The surface covered here lies on a MarR family transcriptional regulator and is built mostly from helices, with hydrophobic side chains set among charged ones. The binder is a 64-residue minibinder with two helices. All structures and outcomes described below are predicted by a model, and none comes from an experiment.

Target sequence: MKPIGYWLKHLDGLIEADFARALDAGGLARRHWQTLNSLSAGPSTPDQLADALRPFWGEGAITLDEVLDELERRGWVARDGSGGPYALTPLGVEGHAAAAERIGAARRRITDGVTDDEYLATVGVLRRMAENLEGAARPARVA

Starting binder: MSAGSISKGELETIIKKVEREIRRVERKLKEAKKSGADKKTIKELESILSFLYMLLRQLNMFMM

Here is the predicted structure of the unmutated complex.
Amino acid sequence: MKPIGYWLKHLDGLIEADFARALDAGGLARRHWQTLNSLSAGPSTPDQLADALRPFWGEGAITLDEVLDELERRGWVARDGSGGPYALTPLGVEGHAAAAERIGAARRRITDGVTDDEYLATVGVLRRMAENLEGAARPARVA
Amino acid sequence: MSAGSISKGELETIIKKVEREIRRVERKLKEAKKSGADKKTIKELESILSFLYMLLRQLNMFMM
Repeated sequence: MKPIGYWLKHLDGLIEADFARALDAGGLARRHWQTLNSLSAGPSTPDQLADALRPFWGEGAITLDEVLDELERRGWVARDGSGGPYALTPLGVEGHAAAAERIGAARRRITDGVTDDEYLATVGVLRRMAENLEGAARPARVA
Repeated sequence: MSAGSISKGELETIIKKVEREIRRVERKLKEAKKSGADKKTIKELESILSFLYMLLRQLNMFMM
């Protein structure tokens, strides 16, 4: 019988690989998707993007600047002047929507037979365990 | 009548809580490194942070 830590690591790897395959079909990687998704909410400077994407950028060979250069060469992002924010072009909006569809299909495969309530409950349990291990000042006697 | 984002508001609330927790642990880690905490303490904080980053990444992949 394998402990919860094994399953967490194993499942994360399986999900990452599946989303990577879905994105690769459109010539993208995870960090390209994350950058496009952030820009879909509105224009952002490189500093704003780096801050917003910080949690997703922990490990990897490609930098945010390299991702932005690739997306700009593809014609999917552009900025107004050398110091202006990046924004999706009309072609980038279409590219983001196509990638979102592929991600959605992967998500449906991964969660087949798993209800939204089951998913949310699982996340809630994992969050609670992480909080316990943090040793944070979240007193148990305050319900 | 789009796809119906059942529980989207709940997911956004959870994501915000995870993001706040990440920032809190990042500050603890920065302070621990600055104050010269032992390597075991730093490694424990780094492990918690790595787990929280994984959790946020998974939640974002589920949200459209």

Each round applies substitutions to the running best and is compared with it. At first this is the starting binder, which the model cannot place confidently on the target.

## Round 1

Ile6Glu and Tyr53Lys together have a neutral predicted effect. They add charges to the binder's opening loop and second helix, but its placement remains too uncertain to assign contacts. The starting binder stays.

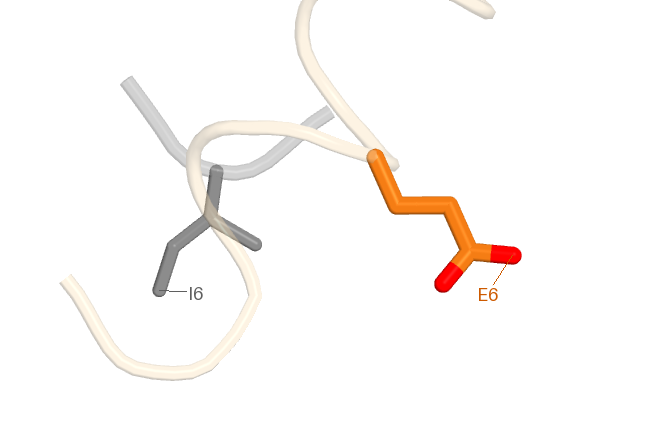
Ile6Glu with the old binder laid onto the new pose, old side chain gray and new orange; target residues, blue in other close-ups, are too distant to be drawn. Only one of the repeated predictions is pictured each time, with dashes for its possible hydrogen bonds; only those that persist from model to model count as bonds in the text.

## Round 2

With Val25Ala and Phe62Trp, the binder is about as likely to bind, by the model. One trims a side chain in the first helix and the other enlarges an aromatic ring in the second. No reliable pose emerges, and neither is kept.

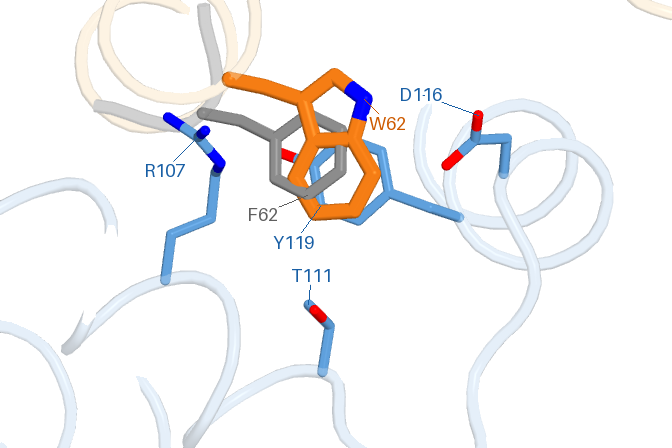
Phe62Trp with target Arg107, Thr111, Asp116 and Tyr119.

## Round 3

Phe62Thr alone gives a predicted loss and is dropped. There are no dependable contacts to explain it, although the result suggests that a large aromatic side chain suits this position better than a small polar one.

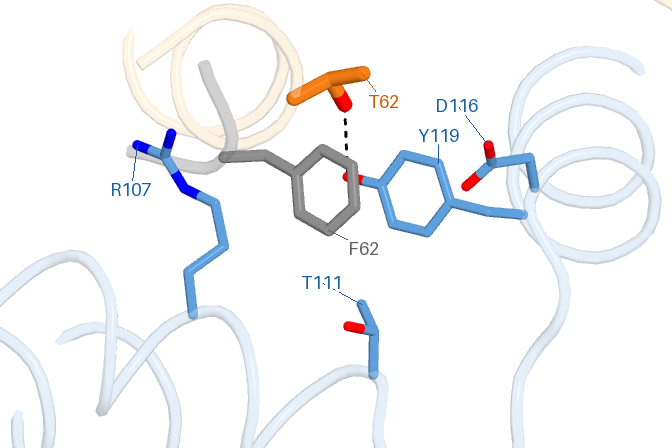
Phe62Thr beside target Arg107, Thr111, Asp116 and Tyr119.

## Round 4

Arg24Phe leaves the prediction essentially unchanged. Trading a positive charge in the first helix for a hydrophobic ring does not settle the binder on the target, and the arginine is retained.

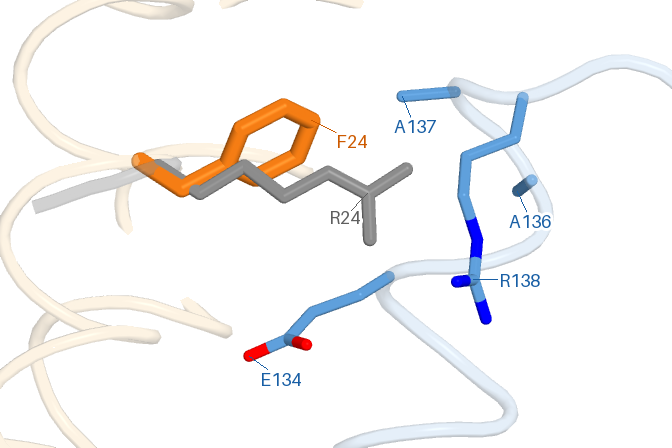
Arg24Phe with target Glu134, Ala136, Ala137 and Arg138.

## Round 5

For Tyr53Trp with Phe62Gln, the predicted effect is negative, and both are discarded. The pose is still unresolved. Losing the ring at position 62 echoes round 3, but the bulkier tryptophan could also contribute.

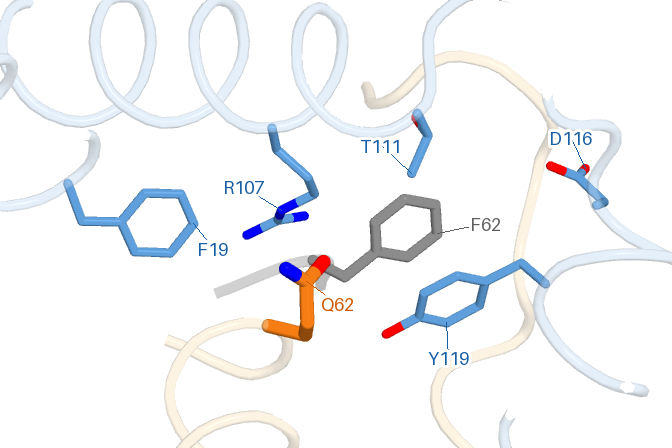
Phe62Gln with target Phe19, Arg107, Thr111 and Tyr119.

## Round 6

Ser2Asn, Glu10Lys and Lys28Asn bring a predicted gain, and this variant becomes the running best. The binder now has a well-defined position. Its loop residue Asn2 only grazes target Arg108, while in the first helix Lys10 rests against target Leu120 and Asn28 hydrogen-bonds to target Glu134.

Lysine's long hydrocarbon stem can cover a leucine, and asparagine's amide can donate a hydrogen bond to a carboxylate. These contacts may secure opposite ends of the helix, though no single substitution can be credited.

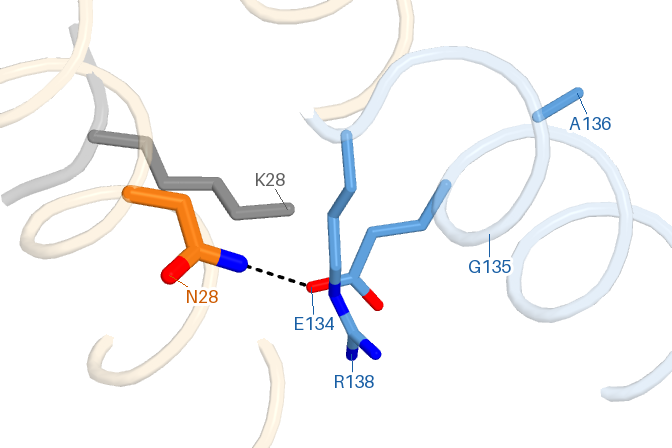
Lys28Asn with target Glu134, Gly135, Ala136 and Arg138.

## Round 7

Ala3Arg, Arg57Pro and Phe62Trp make the design far less likely to bind, by the model, and are rejected. Beforehand, binder Ala3 brushes target Arg108, and binder Arg57 forms salt bridges with target Asp12 and Glu16 and touches target Phe56. Binder Phe62 lies against target Arg107, Thr111 and Tyr119, with a backbone hydrogen bond to that arginine.

Afterward, the pose is uncertain. Proline is the likeliest cause, since it removes the charge and disrupts helical hydrogen bonding, but its effect is not isolated.

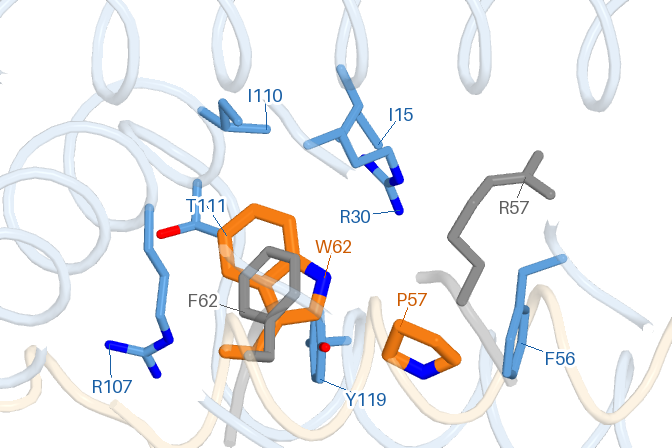
Phe62Trp and Arg57Pro with target Ile15, Arg30, Phe56, Arg107, Ile110, Thr111 and Tyr119.

## Round 8

Asn28Arg produces no appreciable predicted change. In place of asparagine's hydrogen bond, arginine lies along target Glu134, forms a salt bridge with it, and hydrogen-bonds to the target backbone at Glu134 and Ala137. The cost of ordering a long, flexible side chain may offset these added contacts. Asn28 stays.

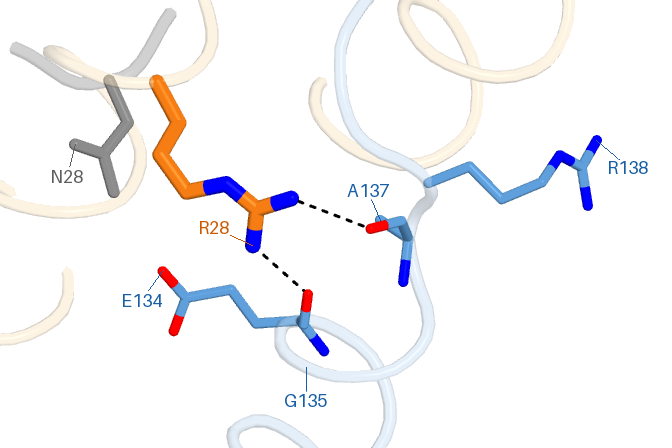
Asn28Arg with target Glu134, Gly135, Ala137 and Arg138.

## Round 9

Combining Asn2Arg, Ile48Met and Phe62Asp causes a large predicted loss, so the running best stands. There, binder Ile48 fits against target Leu133 and Glu134, whereas the variant cannot be placed reliably. Aspartate cannot supply the broad packing surface of Phe62, and flexible methionine may fit less snugly than isoleucine. Their shares, and that of the loop substitution, cannot be separated.

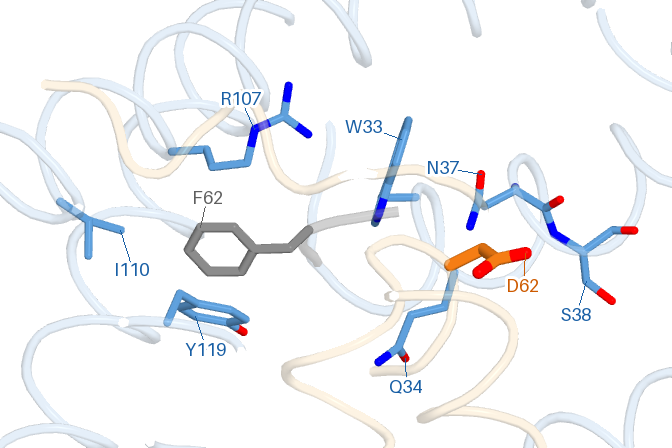
Phe62Asp, with the variant laid onto the earlier design's pose, among target Trp33, Gln34, Asn37, Arg107, Ile110 and Tyr119.

## Round 10

Phe51Ile has a negative predicted effect and is not kept. The phenylalanine, in the second helix, contacts target Leu126 and Ala130, but with isoleucine the model loses confidence in the pose. Hydrophobicity alone seems insufficient here, and the ring's reach or flat shape probably matters.

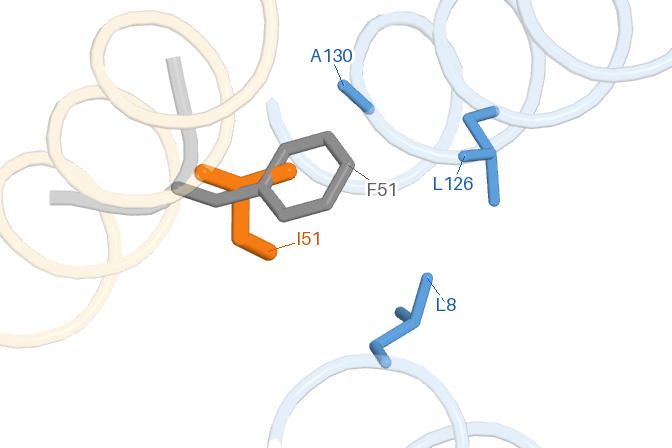
Phe51Ile with target Leu8, Leu126 and Ala130.

## Round 11

After Asn2Ser, Ile14Phe and Ile48His, the binder is much less likely to bind, by the model, and all are dropped. Binder Ile14 originally meets target Leu120 and Val123, and binder Ile48 meets target Leu133 and Glu134. The variant has no settled pose. Phenylalanine may crowd the first site, or histidine may be too polar for the second, while serine restores the starting residue.

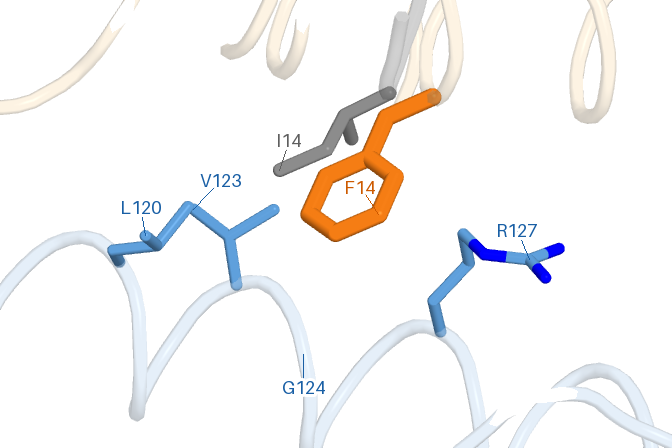
Ile14Phe with target Leu120, Val123, Gly124 and Arg127.

## Round 12

Lys17Ala with Phe62Asp yields a large predicted loss and is set aside. Binder Lys17 lies against target Arg127 despite their like charges, so alanine would remove packing along with any repulsion. No trustworthy pose remains. Phe62Asp is shared with round 9, which casts suspicion on it, although it is accompanied both times.

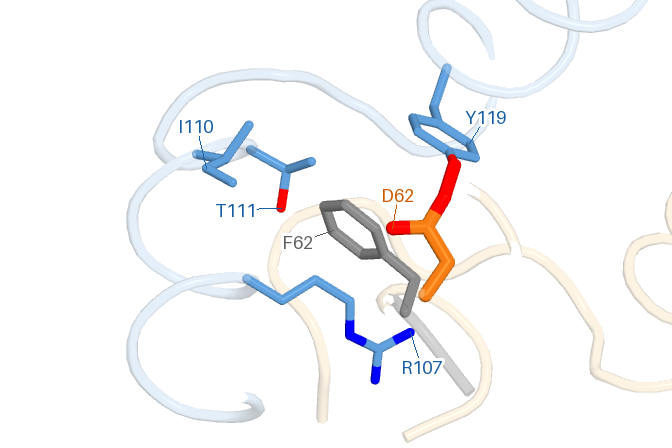
Phe62Asp with target Arg107, Ile110, Thr111 and Tyr119.

## Round 13

Met61Ile gives a large predicted gain and joins the running best. Like methionine, isoleucine contacts target Phe19, but the position now also makes a backbone hydrogen bond to target Arg107. Next door, binder Phe62 gains contact with target Ile110, while binder Arg57 loses contact with target Phe56.

Isoleucine's side chain cannot form hydrogen bonds itself. Its shorter, stiffer shape may instead seat the end of the second helix more closely, benefiting both the backbone and the neighboring ring.

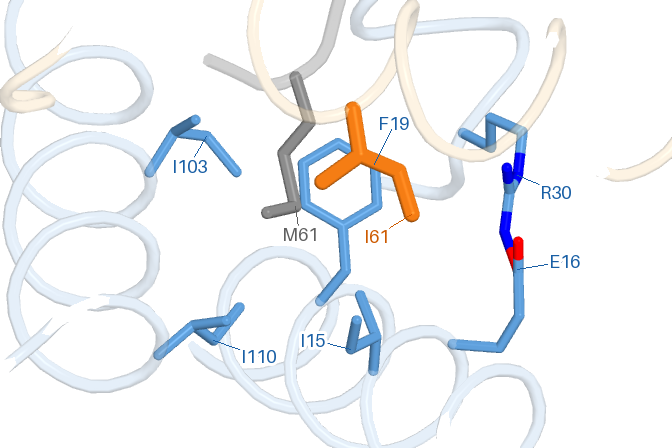
Met61Ile with target Ile15, Glu16, Phe19, Arg30, Ile103 and Ile110.

## Round 14

The predicted effect of Arg57Glu is strongly negative, and arginine is retained. It pairs with target Asp12 and Glu16 through salt bridges and also lies against the latter. Glutamate would bring a negative charge to this acidic patch, and repulsion plausibly explains why the pose becomes uncertain.

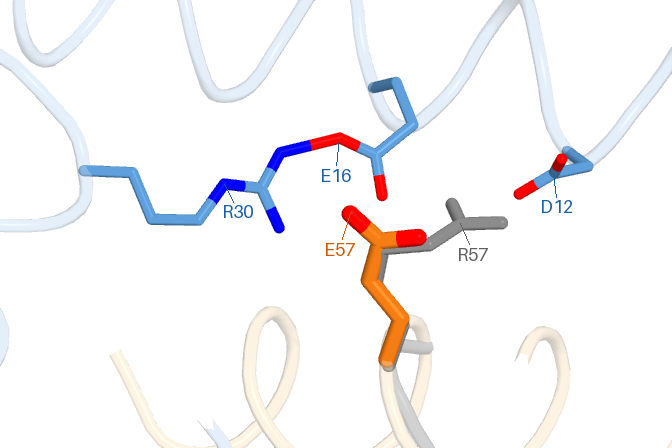
Arg57Glu, with the variant laid onto the earlier design's pose, beside target Asp12, Glu16 and Arg30.

## Round 15

Ile14Arg results in a large predicted loss and is rejected. In the running best, the isoleucine nestles among target Leu120, Val123 and Arg127; the variant has no clear placement. A positive charge is probably ill suited to this largely hydrophobic site, particularly beside another arginine.

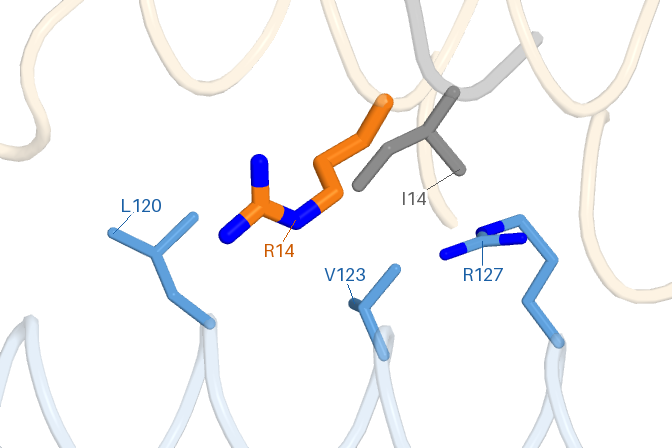
Ile14Arg with target Leu120, Val123 and Arg127.

## Round 16

Leu59Arg leaves the design far less likely to bind, by the model. Leucine covers target Tyr119 and Val123 from the second helix, and replacing it leaves the pose unresolved. Burying a charge without a partner is a likely penalty. Leu59 stays.

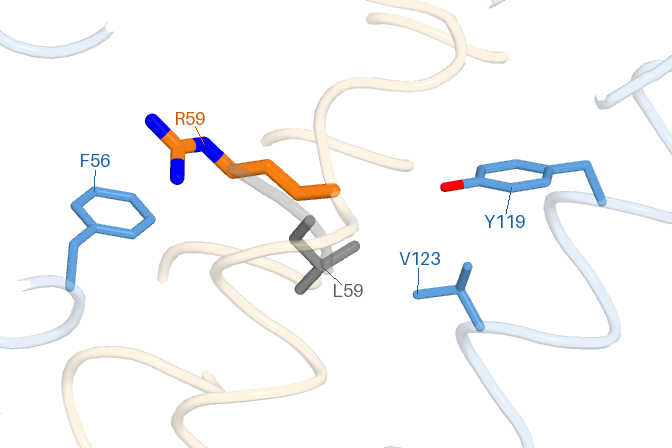
Leu59Arg with target Phe56, Tyr119 and Val123.

## Round 17

For Val18Trp, the predicted effect is sharply negative, so valine remains. It sits against target Arg127, whereas the tryptophan variant cannot be positioned with confidence. The much larger ring may hold the first helix away from the target.

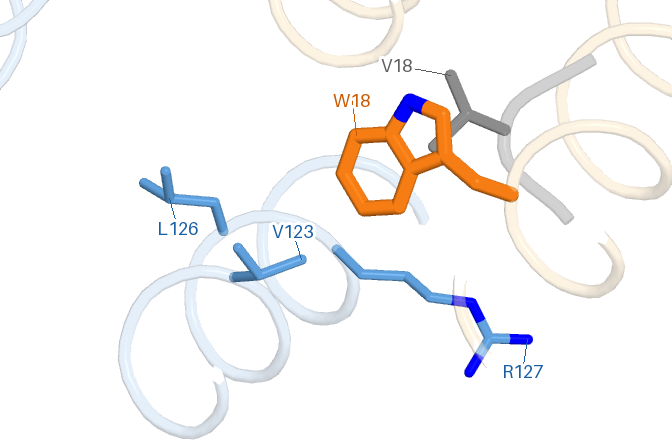
Val18Trp with target Val123, Leu126 and Arg127.

## Round 18

Met1Gln and Glu21Asn make the binder more likely to bind, by the model, and both are kept. Binder position 1 has no persistent target contact before or after. Binder Glu21 forms a salt bridge with target Arg127 but also approaches the like charge of target Glu131. Neutral Asn21 hydrogen-bonds to both and lies against them.

Elsewhere, binder Arg24 gains a salt bridge with target Glu131 and contact with target Glu134, and binder Ile6 reaches target Leu120. Relief of repulsion at position 21 is a reasonable explanation, although the substitutions are not tested separately.

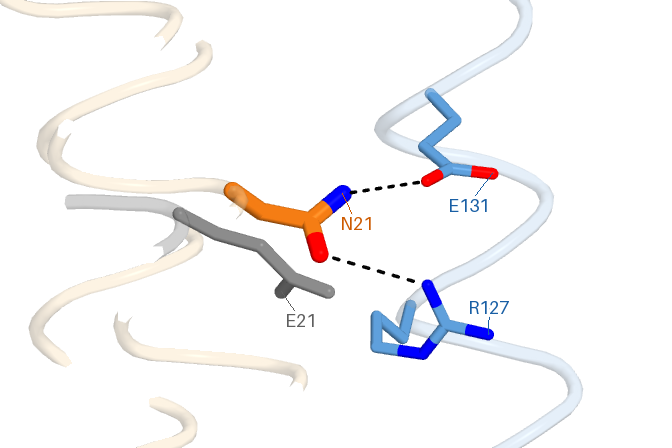
Glu21Asn with target Arg127 and Glu131.

## The resulting design and what the target favors

The round 18 design is the best overall, a large predicted gain over the start. It carries Met1Gln, Ser2Asn, Glu10Lys, Glu21Asn, Lys28Asn and Met61Ile.

Final binder: QNAGSISKGKLETIIKKVERNIRRVERNLKEAKKSGADKKTIKELESILSFLYMLLRQLNIFMM

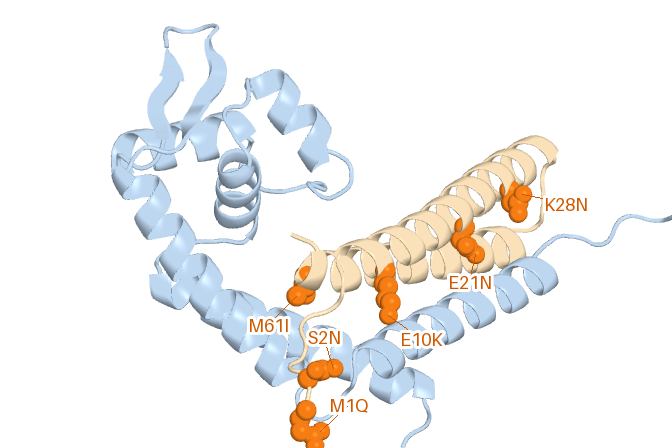
The whole final complex, with the target pale blue, the binder pale orange and side chains that differ from the start as orange spheres.

The predictions favor closely fitted hydrophobic side chains along the target stretch from Tyr119 to Leu133: compact ones at binder positions 14 and 18, isoleucine at 48, phenylalanine at 51 and leucine at 59. Near the binder's end, they favor isoleucine at 61 against target Phe19 and an aromatic ring at 62 among target Arg107, Ile110, Thr111 and Tyr119.

Around this core, the preferred design has a positive side chain at 57 facing target Asp12 and Glu16, and a neutral amide at 21 between target Arg127 and Glu131. At 28, asparagine and arginine serve about equally as partners for target Glu134. The predictions disfavor charge at 14 or 59, an acid at 57, a bulky ring at 18, and loss of the ring at 51 or 62. Proline at 57, tested only in combination, is probably also best avoided.